The surface this binder covers is mostly greasy and mostly helical: leucines, valines and phenylalanines, with a few acidic side chains and some loop residues among them. It belongs to Holin from Caudoviricetes, the tailed phages, whose holins help break open the host cell. Every structure and every binding effect described here is a computer prediction, not a measurement, and whether any of these designs binds in reality is unknown.

Target, Holin: MIKLEFLKAVLEWINTPWKLVGFVLATLILGGAYTVYEYRDSFIQSYISRGTVSMDTTKIPEAVSFLKERDEVNAVYVWSVDLEANRRWLVHSTSKAPEVTSYQLFTDSVQQVQIIVKLLDAQIACSNITDDNIVLNIYKQSGNYMCAVAVPPYMGKFLGIIVVTLNEEPTETVKRELMSRLKLSSATLTKTQ

Starting binder, 63 residues: SEAIEFFLELVEIARDIALKMLEKFEEKKKKGEESEKDKKEKKLVIELIFILSQIQFYLIQLQ

A model of the two together, with the target as the first chain:
Amino acid sequence: MIKLEFLKAVLEWINTPWKLVGFVLATLILGGAYTVYEYRDSFIQSYISRGTVSMDTTKIPEAVSFLKERDEVNAVYVWSVDLEANRRWLVHSTSKAPEVTSYQLFTDSVQQVQIIVKLLDAQIACSNITDDNIVLNIYKQSGNYMCAVAVPPYMGKFLGIIVVTLNEEPTETVKRELMSRLKLSSATLTKTQ
Amino acid sequence: SEAIEFFLELVEIARDIALKMLEKFEEKKKKGEESEKDKKEKKLVIELIFILSQIQFYLIQLQ
């Protein structure tokens, strides 16, 4: 990855959403056309040679039981995700489930947007729950702190989210153990066809 | 491959700028100074983050 210090300085000039829209459109036009031309054969090969990855919901009880072995874990929530549709569906909850189970993935909550971006980039995210948001309020019923993992637990796919809630931010040792358990649980739900 | 990497860098920079804009909106909201214009612009920035995240996902899959 090349970092262009001068390019960053010019892009800091982008201080309004309208300038950002213009930059995004320019990026899409220039990069999109070039990428479509270059990748057309690669796309065909990828489709033919790749296996399909899906989330195995039959393994949810196993993953939930594993996560709940820790006393610090109050509740476990499992979401099915469709990034293209900007939607999520609550497929499992160990606490009281809301009547409505389908929500937007990216919402008007800055905290929720930051959590989703972190899941996309690093596959795991932990945070105190501070925003008032319909999805975050579901978690707040069972705790003030959350940790989440993307399903699968690696880059390139985003099929689901496993969320655990805690009363408060745990010690670093407990947090590290919980993150490890979350990654293993996500792997358990990952099915390669 | 070099074109895809350059495109990913531009997408990443755009998303970083968008996330910084969101932080500024959040600071305004905490101060109780969030206007209706600020809410509209925040929604636009969130939609841009969504679009950029999808593009990033497609590009990673091509590599």
């Amino acid at each position: 990855m090349i970092k262009l210090e001068f390019l960053k300085a010019v892009l800091e000039w982008i201080n309004t959403p309208w300038k950002l829209v213009g930059f995004v459109l320019a990026t899409l036009i220039l990069g999109g056309a070039y990428t479509v031309y270059e990748y057309r054969d690669s796309f065909i090969q990828s489709y033919i040679s790749r296996g399909t990855v899906s989330m195995d919901t039959t393994k949810i009880p196993e993953a939930v039981s594993f996560l709940k072995e820790r006393d610090e874990v109050n509740a476990v929530y499992v979401w099915s995700v469709d990034l293209e549709a900007n939607r999520r569906w609550l497929v499992h909850s160990t606490s009281k489930a809301p009547e409505v189970t389908s929500y937007q993935l990216f919402t008007d909550s800055v905290q929720q947007v930051q959590i989703i971006v972190k899941l996309l980039d690093a596959q795991i995210a932990c945070s105190n729950i501070t925003d008032d948001n319909i999805v975050l309020n579901i978690y707040k019923q069972s705790g003030n702190y959350m940790c989440a993992v993307a399903v699968p637990p690696y880059m390139g796919k985003f099929l689901g989210i496993i969320v655990v809630t805690l009363n408060e931010e745990p010690t670093e040792t407990v947090k590290r153990e919980l993150m490890s358990r979350l990654k293993l649980s996500s792997a358990t739900l990952t099915k390669t066809q | 491959s070099e074109a895809i990497e350059f495109f990913l860098e531009l997408v990443e920079i755009a998303r970083d700028i968008a996330l910084k804009m969101l932080e500024k909106f959040e600071e305004k909201k905490k101060k109780g100074e969030e206007s209706e214009k600020d809410k509209k612009e925040k929604k636009l920035v969130i939609e841009l983050i969504f679009i950029l995240s999808q593009i990033q996902f497609y590009l990673i899959q091509l590599q």

The binder is a pair of helices joined by a highly charged stretch. In the starting model, helix 1 meets the target's L7, L11, I14 and P17, and also T27, V110 and V117. Helix 2 meets the target's V21, V24, L83, E84, F106 and G156. Each variant below is compared with the incumbent, the best design so far.

## Variant 1: L52->F

Problem. Binder residue L52 lies in helix 2. What happens when the mutation L52->F swaps its side chain for a larger, aromatic one?

Solution. The mutation is disfavored by the calculation, and the incumbent stays. L52 packs against the target's V24; F52 keeps that contact and adds L20. Elsewhere, the binder's F7 loses its contact with the target's G32. More contact does not mean a better fit here, and the ring may simply be too bulky for this spot.

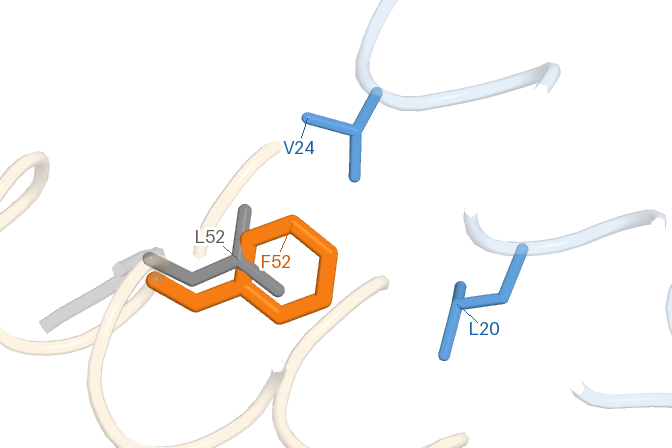
L52->F beside the target's L20 and V24; in the close-ups the old side chain is gray, the new one orange and the target's residues blue. Here and below, any dashes link polar atoms that lie close in one sampled model; the description keeps to bonds found in a majority of the models.

## Variant 2: I4->V, A14->L and I17->P

Problem. Three mutations fall together in helix 1: I4->V, A14->L and I17->P. Does the set help or hurt?

Solution. Predicted binding is weaker, so none of the three is kept. V4 now packs on the target's Y39, where I4 only brushed T35, and L14 extends A14's contact with F23 to V24 and T27. P17 keeps the target's L11 and I14 but loses L20. Proline generally suits the middle of a helix poorly, which may matter here, though the set cannot be split into separate effects.

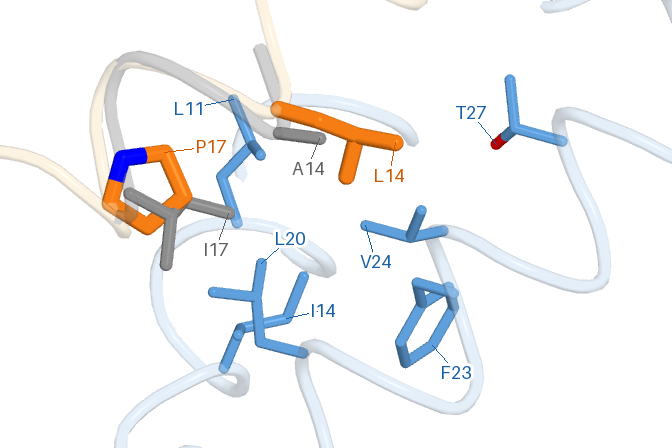
A14->L and I17->P, with the target's L11, I14, L20, F23, V24 and T27.

## Variant 3: A3->M

Problem. A3 sits near the start of helix 1. What does the longer side chain of A3->M do?

Solution. The calculation sees no real difference, and the incumbent keeps A3. Both A3 and M3 pack on the target's Y34. The binder's F7 loses T27 and G32, and its M21 loses I14. The added length brings no new partner, which may be why nothing is gained.

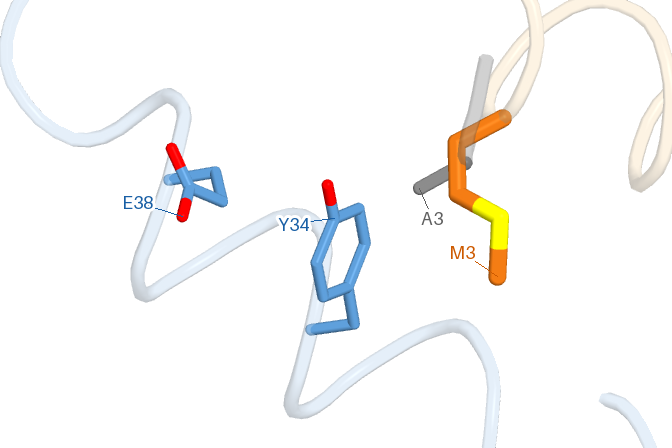
A3->M, with the target's Y34 and E38.

## Variant 4: L19->K, L22->F and V45->A

Problem. L19->K and L22->F change helix 1, while V45->A trims helix 2. How does the interface take all three?

Solution. This variant is predicted to impair binding severely, and the incumbent is unchanged. Before the change, L19 packs on the target's V117, L22 on V110 and V113, and V45 on P17. Afterwards the model does not place the binder reliably enough for new contacts to be read. A charged lysine facing a valine is a plausible part of the trouble, but the mutations are not tested singly.

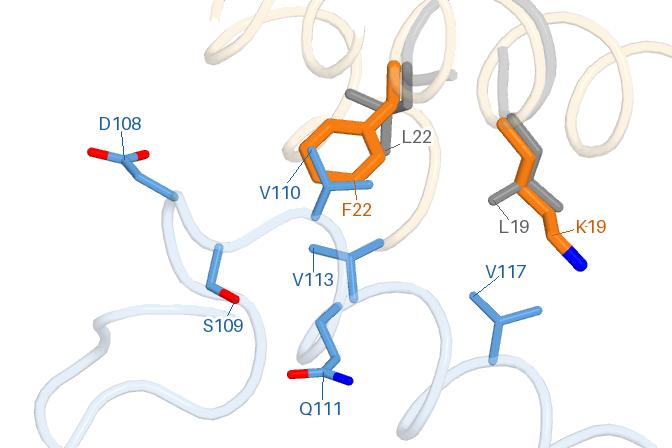
L19->K and L22->F laid onto the earlier design's pose, with target residues including V110, V113 and V117.

## Variant 5: L62->W

Problem. L62 is next to last in the chain, at the end of helix 2. What follows from the large aromatic side chain of L62->W?

Solution. Predicted binding is weaker with tryptophan, and L62 stays. Leucine and tryptophan both pack on the target's F43. At the other end of the binder, S1 gains a hydrogen bond to the target's E38 and packing on Y39, and A3 gains a backbone hydrogen bond to E38. These contacts do not explain the loss.

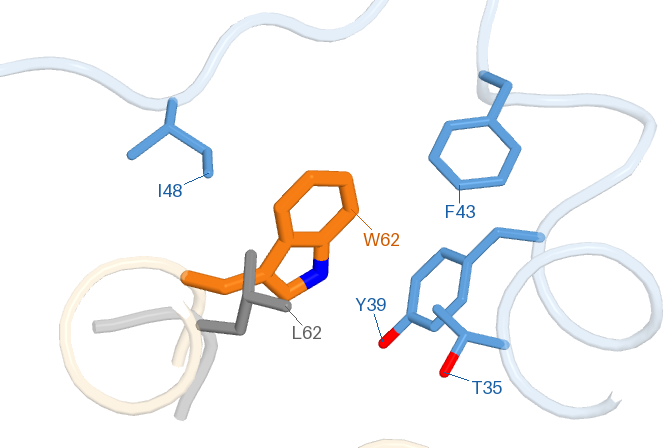
L62->W, with the target's T35, Y39, F43 and I48.

## Variant 6: E12->R

Problem. E12, in helix 1, becomes arginine in E12->R, which turns a negative charge into a positive one. Does that matter?

Solution. It does: the mutation is favored by the calculation, and R12 joins the incumbent. Yet neither E12 nor R12 holds a steady contact with the target. The contacts therefore leave the gain unexplained; the reversed charge is the obvious difference, but how it acts is not visible.

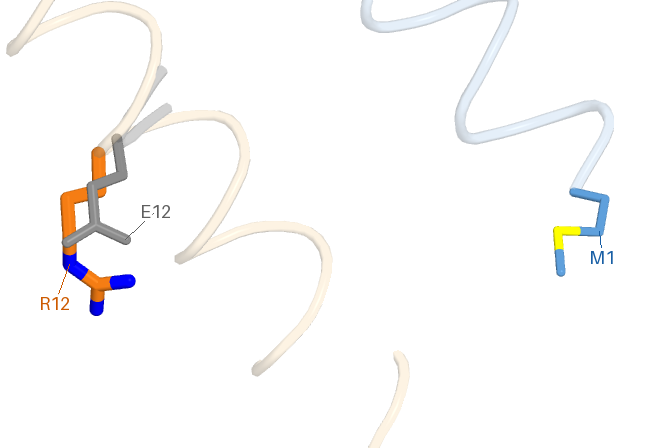
E12->R, with the target's M1.

## Variant 7: L52->D

Problem. Position 52 in helix 2 comes up again, this time with a small, negatively charged side chain: L52->D. How does it compare with leucine?

Solution. Much weaker binding is predicted, and the incumbent keeps L52. Leucine's packing on the target's V24 disappears, and D52 finds no steady partner. New packing by the binder's L10 on F23 and L62 on T35 does not make up for it. A charge placed against a greasy valine is a likely cause.

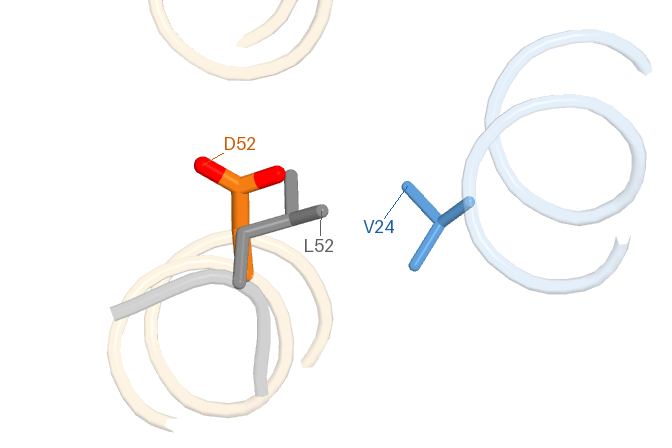
L52->D, with the target's V24.

## Variant 8: I60->H

Problem. Near the end of helix 2, I60->H trades a greasy side chain for a more polar ring. Can histidine stand in?

Solution. The calculation disfavors it, and I60 remains. Isoleucine packs on the target's M155 and G156, whereas H60 keeps only M155. Histidine's polarity probably suits this contact less well than isoleucine's greasy surface.

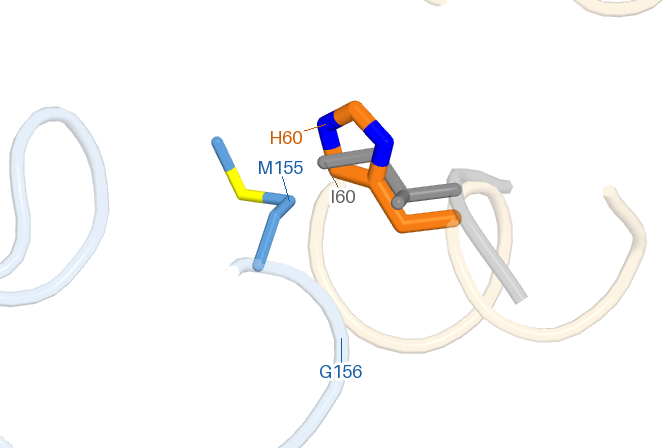
I60->H, with the target's M155 and G156.

## Variant 9: F50->H, Q54->K and F57->V

Problem. Three mutations now fall along helix 2: F50->H, Q54->K and F57->V. What is their joint effect?

Solution. Together they are predicted to improve binding, and all three join R12 in the incumbent. H50 keeps the target's N86 and F106 and adds a side-chain hydrogen bond to the backbone of L83. K54 gives up Q54's hydrogen bond to that backbone but packs on L83 and E84 and forms a salt bridge with E84. V57 keeps L83 and G156 while losing K157 and F158. Elsewhere, the binder's E23 bonds to Q114 and K42 to the backbone of D108, while Y58 lets go of E84. Opposite charges at K54 and E84 may contribute, but the gain belongs to the set.

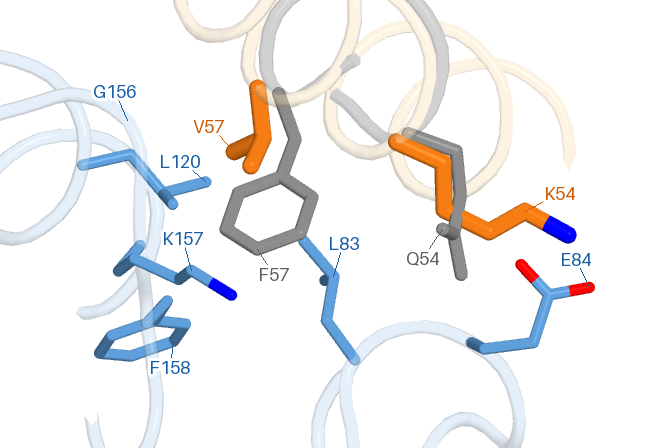
Q54->K and F57->V, with target residues including L83, E84, G156, K157 and F158.

## Variant 10: I17->K, Q61->N and L62->Q

Problem. One mutation in helix 1, I17->K, joins two at the end of helix 2, Q61->N and L62->Q. Does the more polar set bind differently?

Solution. Predicted binding stays about level, so the incumbent is kept. I17 packs on the target's L11, I14 and L20; K17 packs only on I14 but hydrogen-bonds to the backbone of L11 and I14. N61 keeps the hydrogen bond to the backbone of G156 without Q61's packing there, and Q62 still packs on F43. The polar contacts may offset the lost greasy ones.

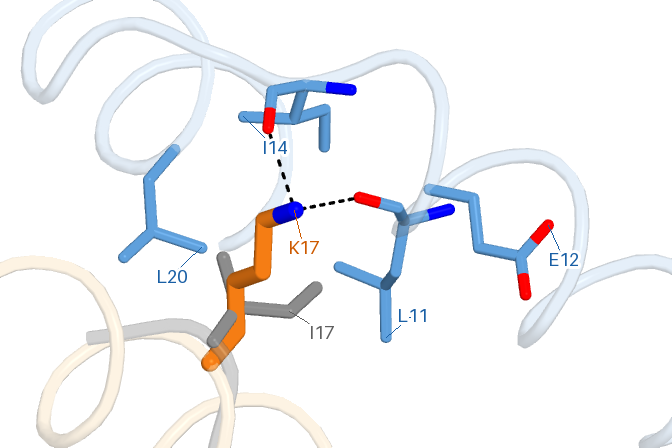
I17->K, with the target's L11, E12, I14 and L20.

## Variant 11: M21->H, L44->W and K54->L

Problem. M21->H lies in helix 1, while L44->W and K54->L lie in helix 2. Where does this mixture leave the design?

Solution. It ends up roughly even with the incumbent, which does not change. M21 packs on the target's I14, N15, T16, P17 and L20, but H21 reaches only N15. W44 moves from V21 to W18. L54 still packs on L83 and E84 without the salt bridge, and the binder's Y58 regains its hydrogen bond to E84. Losses and gains may balance, but the set hides each share.

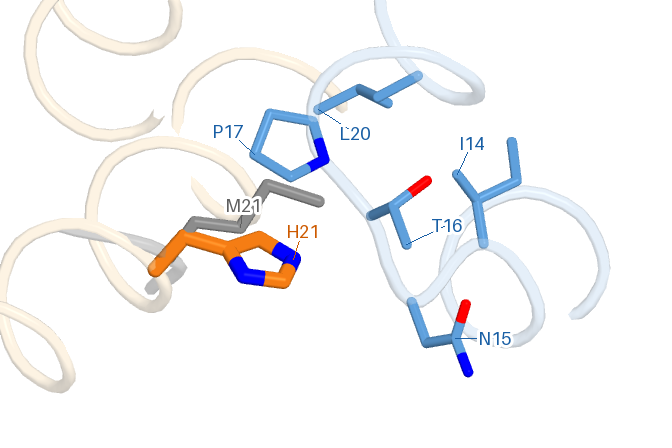
M21->H, with the target's I14, N15, T16, P17 and L20.

## Variant 12: F7->L, M21->I and Q56->R

Problem. F7->L and M21->I reshape greasy side chains in helix 1, and Q56->R adds a positive charge in helix 2. What is the net effect?

Solution. No clear change is predicted, and the mutations are not carried forward. F7 packs on the target's L30, G31 and Y34; L7 packs on G31 and T35. I21 only grazes T16 and L20, far less than M21 touches. R56 turns Q56's hydrogen bond with D121 into a salt bridge. That pairing of opposite charges may make up for thinner packing, though the set leaves this open.

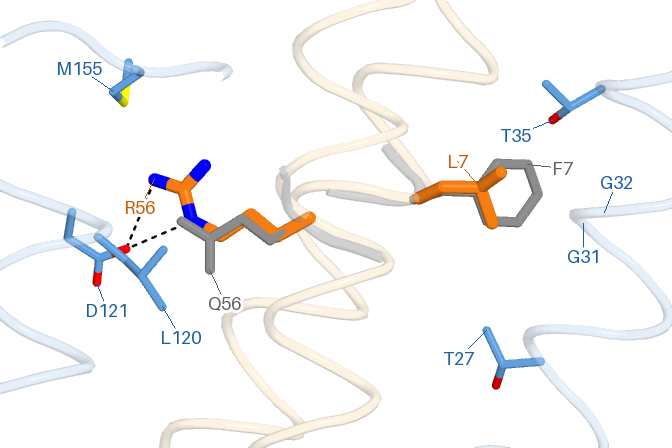
F7->L and Q56->R, with target residues including G31, T35 and D121.

## Variant 13: M21->Y

Problem. Here position 21 in helix 1 changes alone, through M21->Y. What does a polar-tipped aromatic side chain do there?

Solution. Tyrosine performs about as well as methionine in the calculation, and the incumbent keeps M21. Y21 still packs on the target's T16 and P17, and its side chain hydrogen-bonds to the backbone of I14, N15 and T16. These bonds may repay the packing lost on I14, N15 and L20.

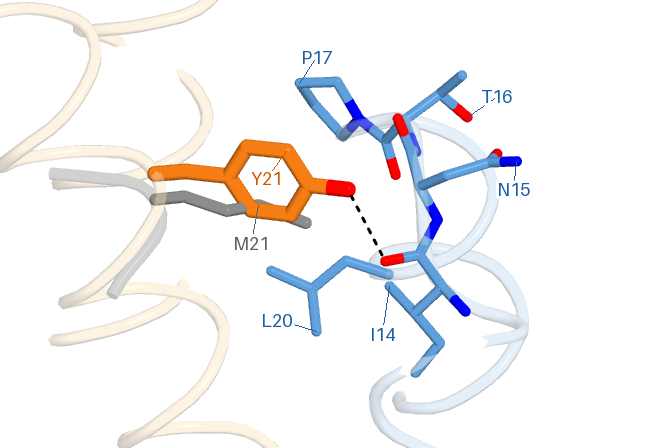
M21->Y, with the target's I14, N15, T16, P17 and L20.

## Variant 14: K54->H

Problem. K54 in helix 2 is now tested alone, as K54->H. How much hangs on the lysine?

Solution. Little, it seems: predicted binding barely moves, and K54 stays. H54 packs on the target's E84 but loses both L83 and the salt bridge. The binder's E26 also no longer sits near the like-charged D131. The salt bridge therefore appears helpful at most, not essential.

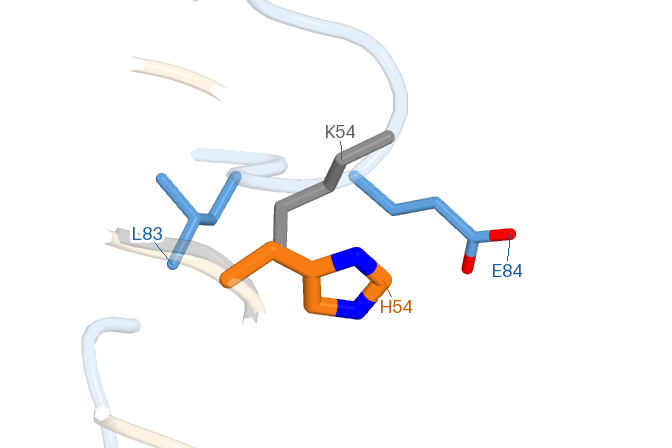
K54->H, with the target's L83 and E84.

## Variant 15: F7->A, I17->K and L62->Q

Problem. F7->A and I17->K alter helix 1, and L62->Q alters the end of helix 2. Does cutting back this much greasy surface show?

Solution. Not clearly; the variant comes out about equal to the incumbent, which stands. A7 has no steady contact, so F7's packing on the target's L30, G31 and Y34 is gone. K17 again hydrogen-bonds to the backbone of L11 and I14, and packs on I14 and L20. Q62 only grazes S46 and R50 instead of packing on F43. K17's polar contacts may compensate in part, but the contacts do not fully account for the tie.

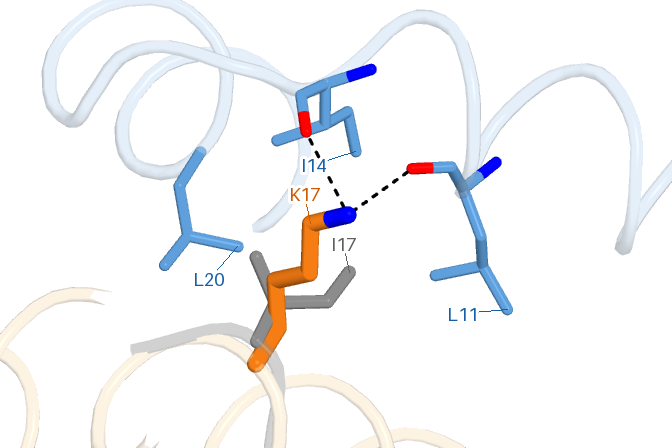
I17->K, with the target's L11, I14 and L20.

## Variant 16: S53->F, Y58->R and L62->K

Problem. In helix 2, S53->F adds an aromatic ring, while Y58->R and L62->K add positive charges. Do they strengthen the interface?

Solution. Their combination is predicted to impair binding, and it is dropped. F53 widens S53's contact with the target's F106 to L83, I116, L120 and F158. R58 gives up Y58's packing on F43 for a salt bridge with E84, and K62 still packs on F43. On contacts alone this looks like a gain, so they do not explain the result.

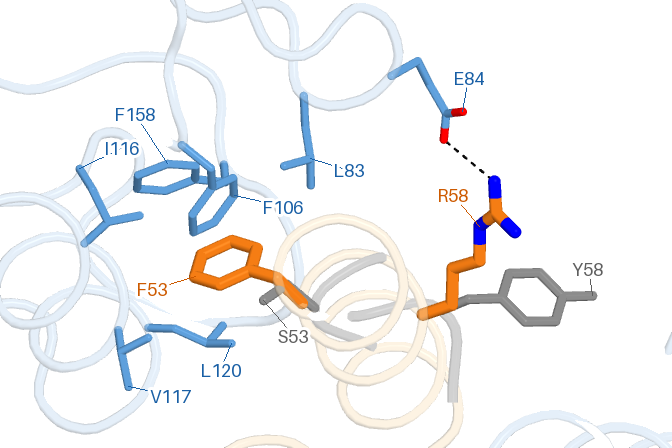
S53->F and Y58->R, with target residues including L83, E84, F106, L120 and F158.

## Variant 17: Y58->Q

Problem. Y58 in helix 2 changes alone in Y58->Q, losing its aromatic ring. Is the ring needed?

Solution. Apparently not: predicted binding is much the same, and the incumbent keeps Y58. The tyrosine packs on the target's F43, while Q58 only brushes R50. The binder's M21 also loses I14. The contact with F43 seems to add little by itself.

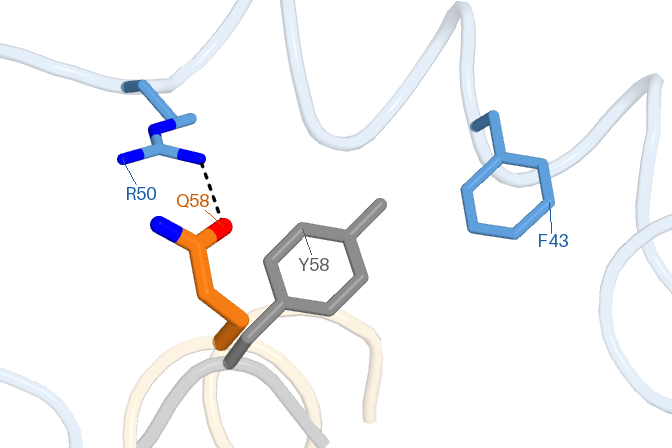
Y58->Q, with the target's F43 and R50.

## What this target wants from a binder

The overall best design is the starting binder with E12->R, F50->H, Q54->K and F57->V. Its predicted binding is far stronger than the start's.

Final binder: SEAIEFFLELVRIARDIALKMLEKFEEKKKKGEESEKDKKEKKLVIELIHILSKIQVYLIQLQ

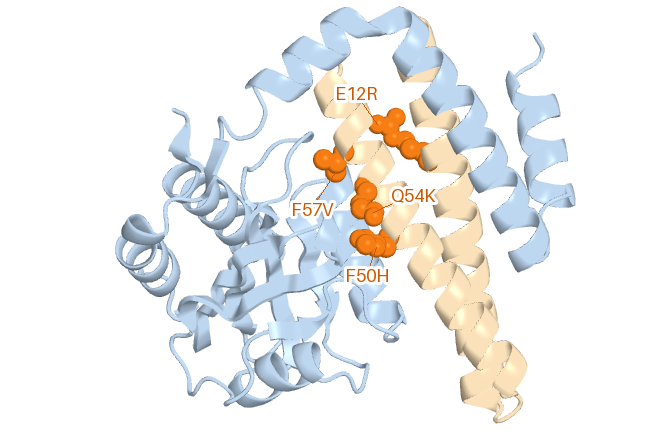
The whole final complex, target pale blue and binder pale orange, with the side chains that differ from the start as orange spheres.

The predictions favor a greasy core with well-chosen polar contacts around it. Position 52 gives the firmest lesson: facing the target's V24, it favors leucine, tolerates phenylalanine less well and aspartate far less. Position 60, against M155 and G156, favors isoleucine over histidine. L19, L22 and V45 probably belong to the same core, since changing them together is strongly disfavored, but which of them matters most is unknown.

Other positions look more forgiving. Position 21, near the target's I14 to L20, accepts methionine or tyrosine about equally, and histidine or isoleucine within sets. Position 17 tolerates lysine within sets, where its side chain can reach the target's backbone; proline there appears only in a disfavored set. Position 54 can be lysine or histidine, so the salt bridge with E84 looks optional. Position 58 does not seem to need its ring. At position 62, leucine is favored over tryptophan, while glutamine is tolerated within sets.

Arginine at position 12 is favored for reasons the contacts do not show, and H50, K54 and V57 are best treated as a package. What the predictions advise against is charge in the greasy core, as at position 52, and extra bulk added merely to touch more of the target: F52 gains contact and still ranks lower, as does the set containing F53.